A phenylalanine on a strand of the target, a bacterial STAS/SEC14 domain-containing protein, lay at the heart of the site, offering its backbone for hydrogen bonding and its ring for packing. A 94-residue minibinder was mutated against this site, and each mutant was compared with the baseline, the best design so far. All structures and outcomes came from computational prediction rather than measurement.

Target sequence: MNTLKIKSHIYTSESDDNLYFVIAIFVDEEAIADFDSYATCLAQLKQSVTSAGTYFILTCSCGVFECAGIYQGIRVVHHAKTIEWIIHQPQPHRVFIFDADDYKEAVNYGIDQIK

Starting binder sequence: GELNLIGKMRLTSKMLKQFRFKKNPNPDDPEKGDYYNIVLTTKKGSLSAEISKKQAEKIIKLLEKKGVKVEEVSEKEIEKLEKEARKSLYKFLQ

The two are predicted to dock like this:
């Protein structure tokens, strides 16, 4: 099973010499999207804990879902004891499978750090 | 209130006060052996992160050019700073 972590991250952009703060998504200790094009929508991530659906967990950093060419969202499938992510965008296509209790804990912990 | 926050923020030069770091004390993990624990202190509060050695070195060079104080600190001090940073994290997302 894959490991989900939601963490604060600080980086320099390749496109400029500014510092940026992000709330970043790591699966198996790797970022799932580049930080210049994508940002995390915490509301979409939180909603995905409670129900299956398609969520714009990765979105454009400007807050418009289609801005970075993001048209499909992440498909989140709830199974008995696991939660599955099906990612078509950004490329490459990826499927991650999380323990459902670990998923809920990782998402809630990440959000609680913001409070 | 609502959790409609987009988790990205530009950190302007005027905000920056100090950058403190501790090189990874766990060299036996090849995937994590080259990371730094960092705390960036700003006018709004402090932010902490674990970042790769490559990214940390880029950030340090940038901050030195901007005249921001950069200091390596002990493991105990970075842990203290990380705890303080967690208390102020919400200020960066509103």
């Amino acid at each position: 099973m894959n490991t989900l972590k939601i963490k604060s991250h600080i980086y320099t952009s390749e496109s400029d010499d500014n510092l940026y703060f992000v709330i970043a998504i790591f699966v198996d200790e790797e970022a799932i999207a580049d930080f210049d094009s994508y940002a995390t929508c915490l509301a979409q991530l939180k909603q995905s804990v409670t129900s299956a659906g398609t969520y714009f967990i990765l979105t454009c950093s400007c807050g418009v879902f289609e801005c970075a060419g993001i048209y499909q969202g992440i498909r989140v499938v709830h199974h008995a004891k696991t939660i599955e992510w099906i990612i078509h965008q950004p490329q490459p296509h990826r499927v991650f499978i999380f323990d459902a209790d670990d998923y809920k804990e990782a998402v809630n912990y990440g959000i609680d750090q913001i409070k | 209130g609502e959790l409609n926050l987009i988790g990205k923020m530009r950190l302007t030069s005027k905000m920056l006060k100090q950058f403190r770091f501790k090189k990874n004390p766990n060299p036996d993990d090849p995937e994590k052996g080259d990371y730094y624990n960092i705390v960036l202190t700003t006018k709004k509060g402090s932010l902490s992160a674990e970042i790769s050695k490559k990214q940390a070195e880029k950030i340090i060079k940038l901050l030195e050019k901007k005249g921001v104080k950069v200091e390596e600190v002990s493991e105990k001090e970075i842990e203290k700073l990380e705890k303080e940073a967690r208390k102020s994290l919400y200020k960066f997302l509103q």

Initially, the binder's first strand paired with target Leu19 and that phenylalanine, Phe21. Its N-terminal loop ran along target Thr40 to Ala43, while its third and fourth strands and both helices supplied side-chain contacts.

## Mutant 1

Predicted binding remained comparable after mutation of arginine 86 to methionine. In the second helix, the arginine had only grazed target Gln113, and methionine was similarly peripheral beside Tyr109 and Gln113, so little seemed to depend on this charge. The mutation was not kept.

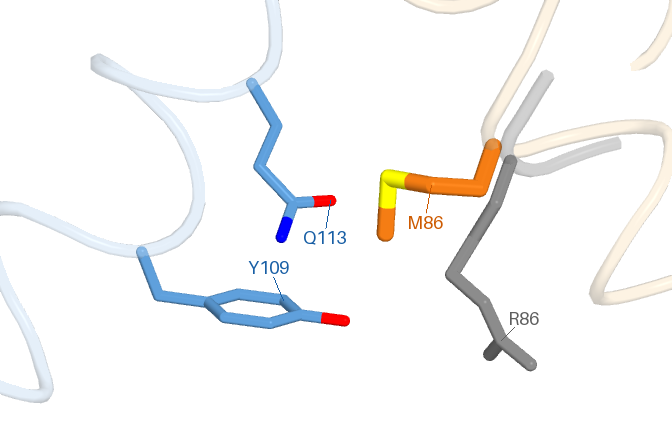
Arginine 86 to methionine, with the old side chain gray, the new one orange, and target Tyr109 and Gln113 blue. Dashes in these pictures mark polar contacts in a single prediction; only those that persist from model to model count as bonds in the text.

## Mutant 2

Combining isoleucine 38 to threonine, leucine 40 to methionine and glutamine 55 to arginine gave parity in predicted affinity, and the baseline stood. On the third strand, position 38 stayed marginal and position 40 loosened against target Ile10. In the first helix, Arg55 traded contacts with target Tyr11 and Thr12 for packing and a hydrogen bond with His9, possibly an even exchange.

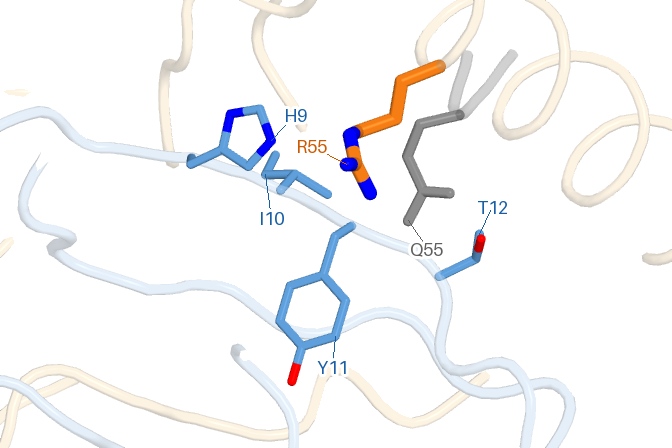
Glutamine 55 to arginine, with target His9, Ile10, Tyr11 and Thr12.

## Mutant 3

For leucine 63 to serine, computed binding was level with the baseline, which was retained. The small polar serine gave up most of this first-helix residue's packing against target Leu19, suggesting that the contact was dispensable.

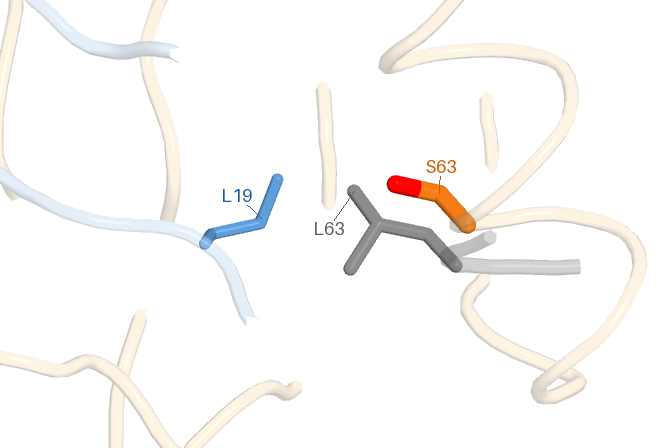
Leucine 63 to serine beside target Leu19.

## Mutant 4

With asparagine 4 to glycine, isoleucine 59 to valine and leucine 89 to lysine, the modelled interface was likely as good as the baseline's. Position 4 lost only a faint contact, and Val59 still met target Tyr11, Thr12 and Leu19. Lys89 abandoned packing against target Phe21, Gln113 and Ile114, perhaps offset by new contacts elsewhere. None was carried forward.

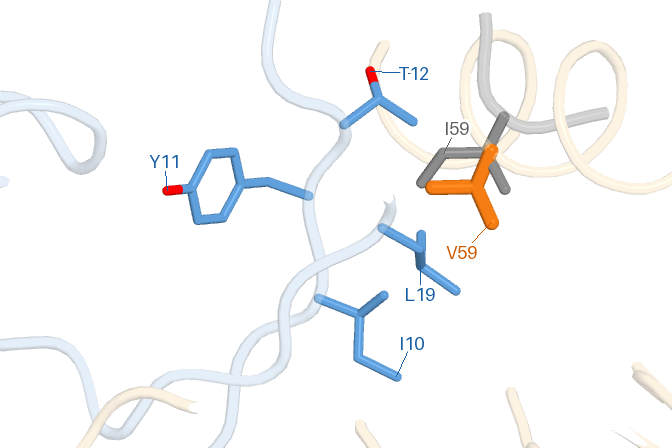
Isoleucine 59 to valine, with target Ile10, Tyr11, Thr12 and Leu19.

## Mutant 5

After leucine 62 to tyrosine, predicted binding was about the same. The larger first-helix side chain added target Thr12 and Asn18 to its contacts and hydrogen-bonded to the Asp17 backbone. However, binder Phe92 and Leu93 left target Phe21, which may have cancelled any benefit. Leucine was retained.

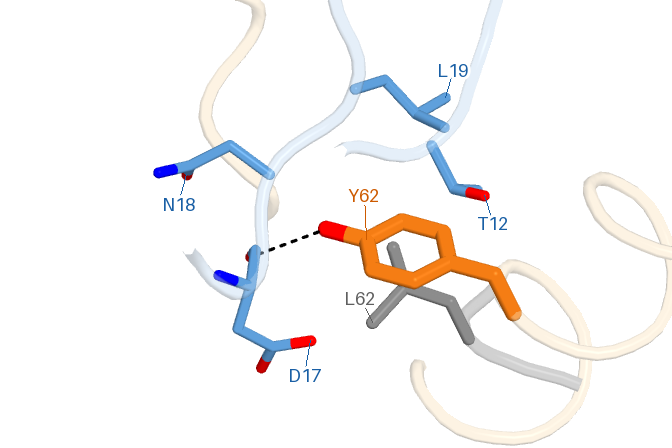
Leucine 62 to tyrosine, with target Thr12, Asp17, Asn18 and Leu19.

## Mutant 6

Lysine 8 to aspartate, isoleucine 59 to leucine and leucine 62 to phenylalanine produced a loss of predicted affinity and were discarded. From the first strand, Lys8 had reached target Val22, Ser61 and the backbones of Phe35 and Asp36. Aspartate, shorter and unable to donate hydrogen bonds to backbone carbonyls, kept only target Tyr11 and Tyr20. Phe62 broadened its packing, but Leu59 packed less and the binder's loop lost backbone bonds to target Leu42 and Ile23. Removal of the lysine was a plausible cause, though not isolated.

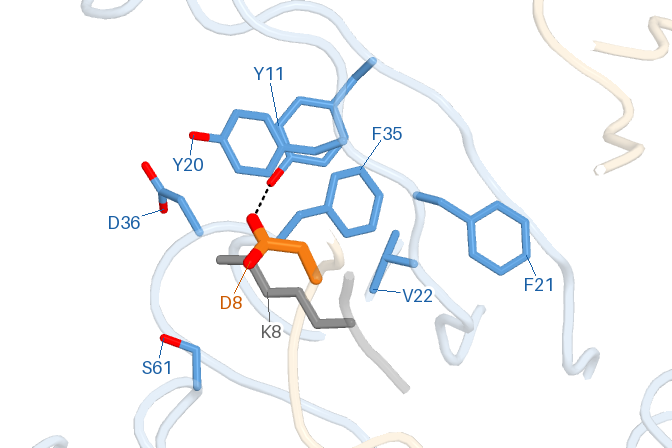
Lysine 8 to aspartate, with target Tyr11, Tyr20, Val22, Phe35, Asp36 and Ser61.

## Mutant 7

For methionine 9 to leucine with leucine 47 to valine, the result was a gain in computed binding. Leu9 preserved the backbone pairing with target Phe21 and added packing against it, while the smaller Val47 on the fourth strand kept Phe21 but released Ile10. A branched aliphatic side chain at position 9 may have suited the ring, although binder Lys66 also gained a salt bridge to target Asp17. Both mutations entered the baseline, their contributions unresolved.

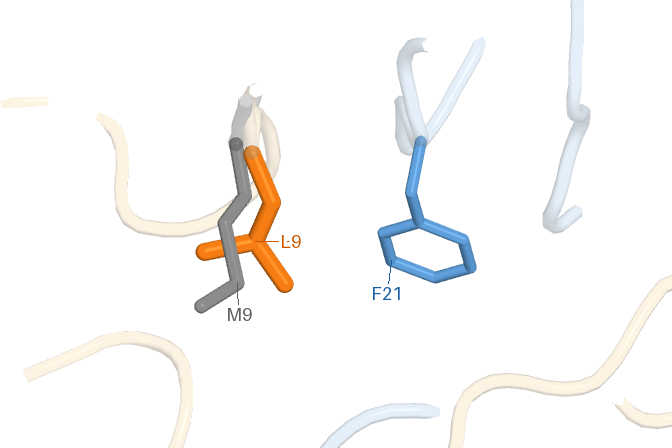
Methionine 9 to leucine beside target Phe21.

## Mutant 8

With lysine 8 to leucine, leucine 11 to threonine and leucine 63 to tyrosine, the interface was predicted to be far worse, and the baseline stood. The binder could not be placed reliably, so no new contacts could explain the result. Leucine could not have reproduced the lysine's hydrogen bonds to target Tyr11, Ser61 and Phe35, but the other mutations, both facing target Leu19, may also have mattered.

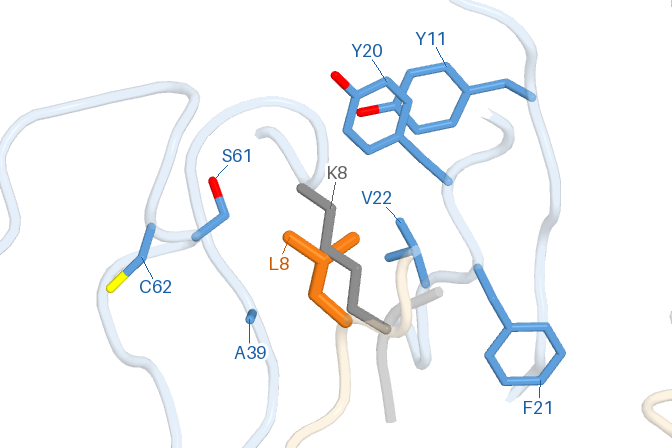
Lysine 8 to leucine, with target Tyr11, Tyr20, Val22, Ala39 and Ser61.

## Mutant 9

Predicted binding deteriorated after lysine 87 to leucine, which was dropped. This second-helix lysine had merely brushed target Lys115, and leucine made no lasting contact. The salt bridge from binder Lys66 to target Asp17 disappeared, but local contacts did not explain the decline.

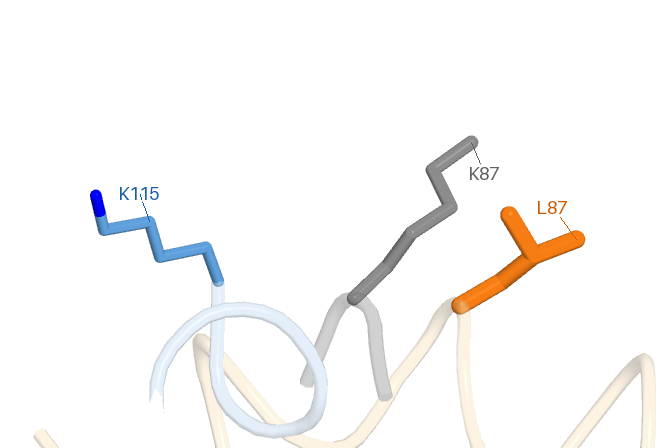
Lysine 87 to leucine near target Lys115.

## Mutant 10

Leucine 3 to glycine, leucine 11 to phenylalanine and glutamine 55 to glutamate brought a gain in predicted affinity, and all were adopted. Gly3 and Phe11 shed packing against target Ala43 and Leu19, respectively, although Phe11 kept its backbone bond, and Glu55 remained marginal. The added contacts arose in the loop, where binder Asn4 bonded to the backbone of target Ala43 and binder Leu5 settled against target Leu42 and Ile114. Glycine's flexibility may have allowed this, but it was not tested alone.

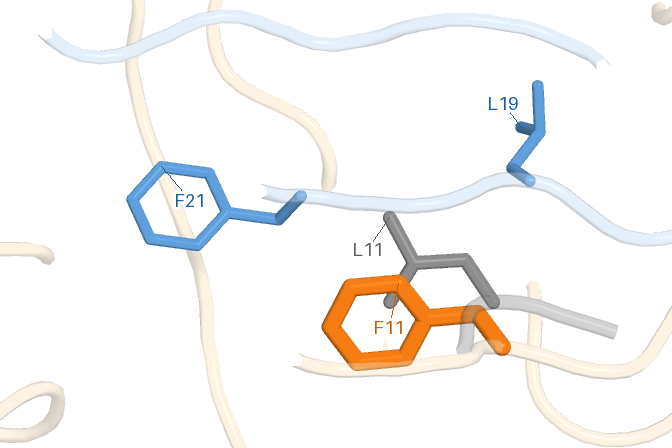
Leucine 11 to phenylalanine, with target Leu19 and Phe21.

## Mutant 11

For leucine 9 to proline, phenylalanine 11 to leucine and isoleucine 38 to valine, computed binding fell far below the baseline. Proline has no amide hydrogen, and Pro9 lost the backbone bond to target Phe21 despite still packing there. Loop bonds to target Ile23, Leu42 and Ala43 also vanished. Leu11 regained packing with target Leu19, while Val38 drew back from target Ile10. Broken strand pairing seemed the likeliest cause, and the mutant was set aside.

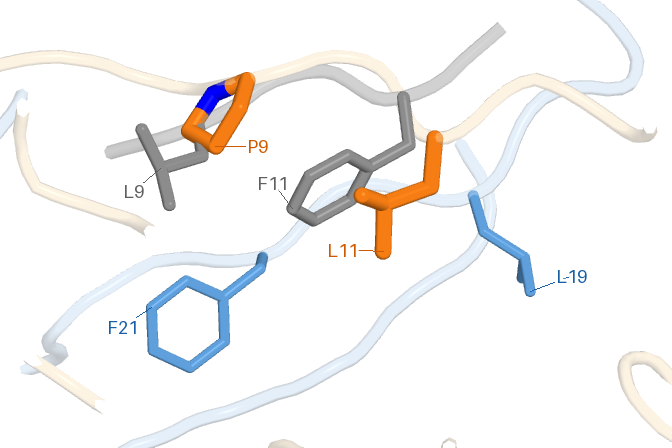
Phenylalanine 11 to leucine and leucine 9 to proline, with target Leu19 and Phe21.

## Mutant 12

With leucine 5 to methionine, serine 48 to isoleucine and lysine 66 to phenylalanine, the modelled interface was far poorer, and none was kept. Met5 still lay against target Leu42 and Ile114, but the loop's backbone bonds to Leu42 and Ala43 were gone. Uncharged Phe66 replaced the salt bridge to target Asp17 with packing. Because position 48 stayed peripheral, these polar losses probably mattered most.

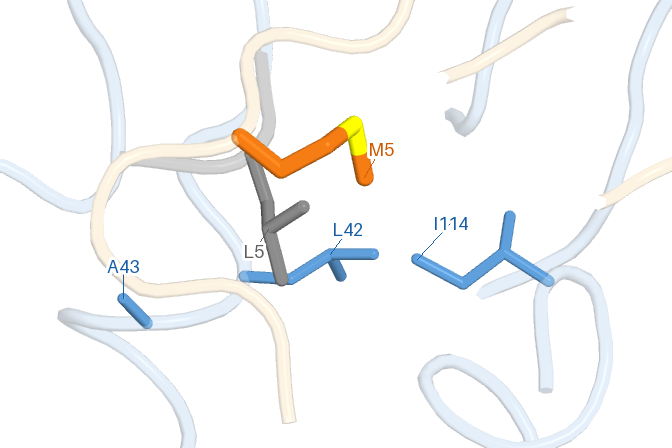
Leucine 5 to methionine, with target Leu42, Ala43 and Ile114.

## Mutant 13

Predicted binding improved after phenylalanine 92 to leucine, which joined the baseline. Neither side chain contacted the target consistently, so the effect of this second-helix position was presumably indirect. Elsewhere, binder Asn4 gained packing against target Phe65, and binder Lys66 added a hydrogen bond to the backbone of target Asp17.

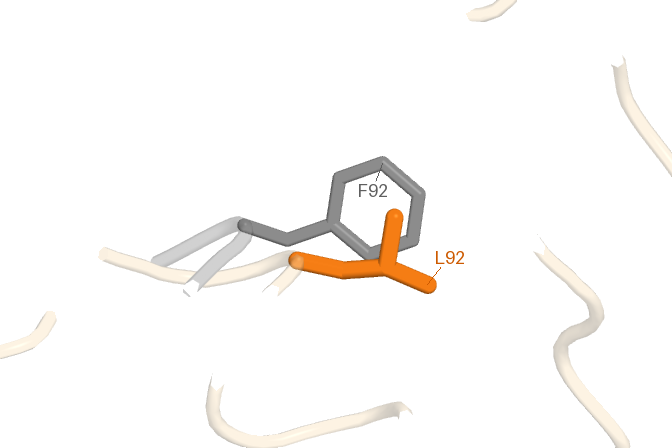
Phenylalanine 92 to leucine, with no target residue near enough to draw.

## Mutant 14

Asparagine 4 to phenylalanine, isoleucine 6 to tyrosine and phenylalanine 11 to isoleucine caused a large loss of predicted affinity and were rejected. Phe4 lost target Phe65 and the Ala43 backbone bond, and Tyr6 left target Cys41 and Gly63 for Ile114. Backbone bonds to target Thr40 and Leu42 also broke, whereas Ile11 stayed paired with target Leu19. The bulky rings may therefore have displaced the loop.

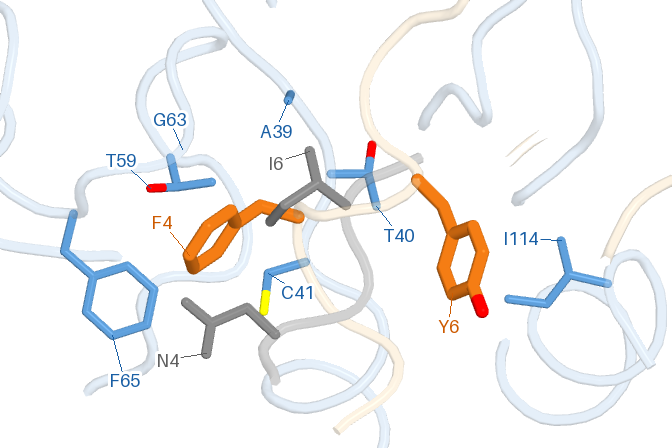
Isoleucine 6 to tyrosine and asparagine 4 to phenylalanine, with target Thr40, Cys41, Gly63, Phe65 and Ile114.

## Mutant 15

For arginine 10 to leucine, glutamate 55 to lysine and leucine 89 to isoleucine, computed binding was weaker, leaving the baseline unchanged. Leu10 still met target Asn18 and Tyr20, and Ile89 still met target Phe21 and Ile114. Lys55 moved to target His9, giving up Tyr11 and a hydrogen bond to the Thr12 backbone. Arginine had made a similar move in mutant 2 without net cost, albeit with a replacement hydrogen bond, so this explanation remained tentative.

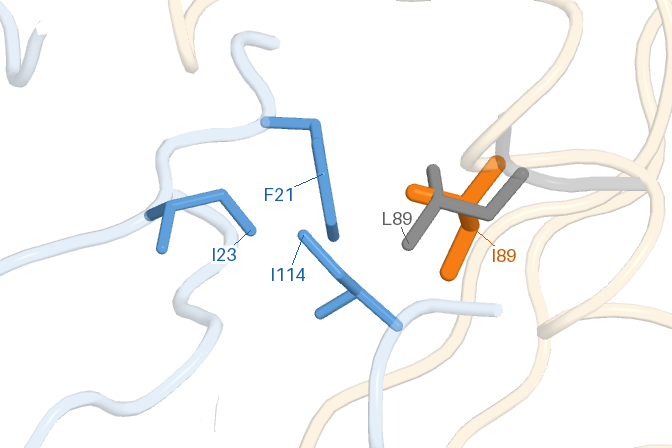
Leucine 89 to isoleucine, with target Phe21, Ile23 and Ile114.

## Mutant 16

With alanine 49 to glutamate, the modelled interface was likely worse, and alanine was retained. This fourth-strand residue had fitted against target Ser8, His9 and Ile10. Glutamate hydrogen-bonded to Ser8 but lost His9, and binder Ile38 and Val47 separated from target Ile10. A long, charged side chain apparently disturbed this closely packed patch.

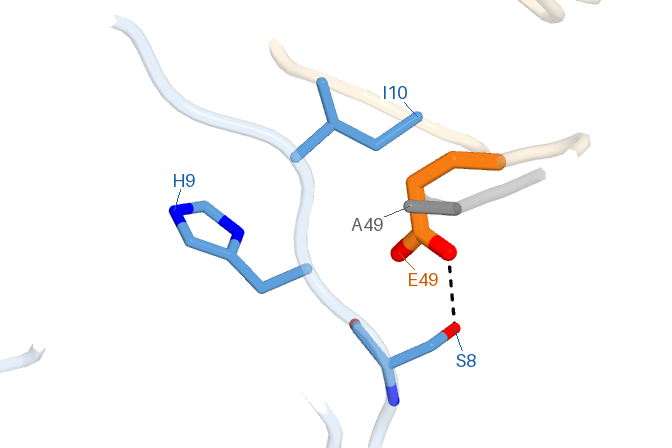
Alanine 49 to glutamate, with target Ser8, His9 and Ile10.

## Final design and target preferences

The best design was mutant 13, predicted to bind far better than the starting binder. It combined leucine 3 to glycine, methionine 9 to leucine, leucine 11 to phenylalanine, leucine 47 to valine, glutamine 55 to glutamate and phenylalanine 92 to leucine, and its interface was modelled with confidence.

Final binder sequence: GEGNLIGKLRFTSKMLKQFRFKKNPNPDDPEKGDYYNIVLTTKKGSVSAEISKKEAEKIIKLLEKKGVKVEEVSEKEIEKLEKEARKSLYKLLQ

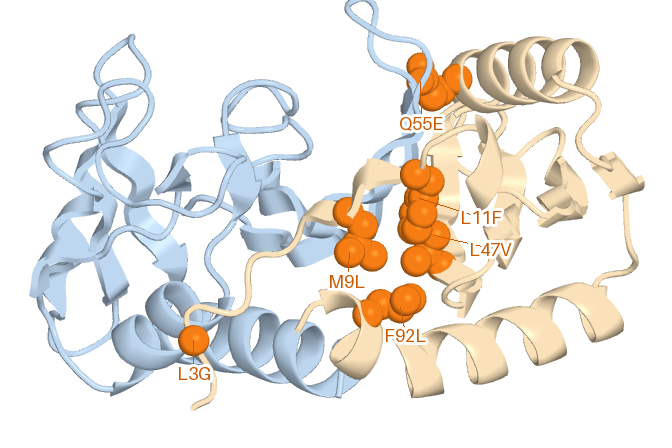
The final complex, with the target pale blue, the binder pale orange and side chains that differ from the start as orange spheres.

The predictions chiefly favored continuous backbone pairing along binder residues 4 to 11, with target Ala43, Leu42, Thr40, Ile23, Phe21 and Leu19. In that stretch they favored Asn4 beside target Phe65, aliphatic Leu5 and Ile6, a long hydrogen-bond donor such as lysine at position 8, and leucine at position 9 against target Phe21. Much of this evidence came from combined mutations.

Around that core, they favored small Ala49 with nonpolar neighbors against target Ile10, a positive charge at position 66 facing target Asp17, and leucine over phenylalanine at position 92. Binder positions 62, 63 and 86 tolerated the single substitutions tried. They disfavored glutamate at 49, leucine at 87, and combinations that put proline in the pairing strand, placed aromatic rings at 4 and 6, or removed Lys8 or Lys66.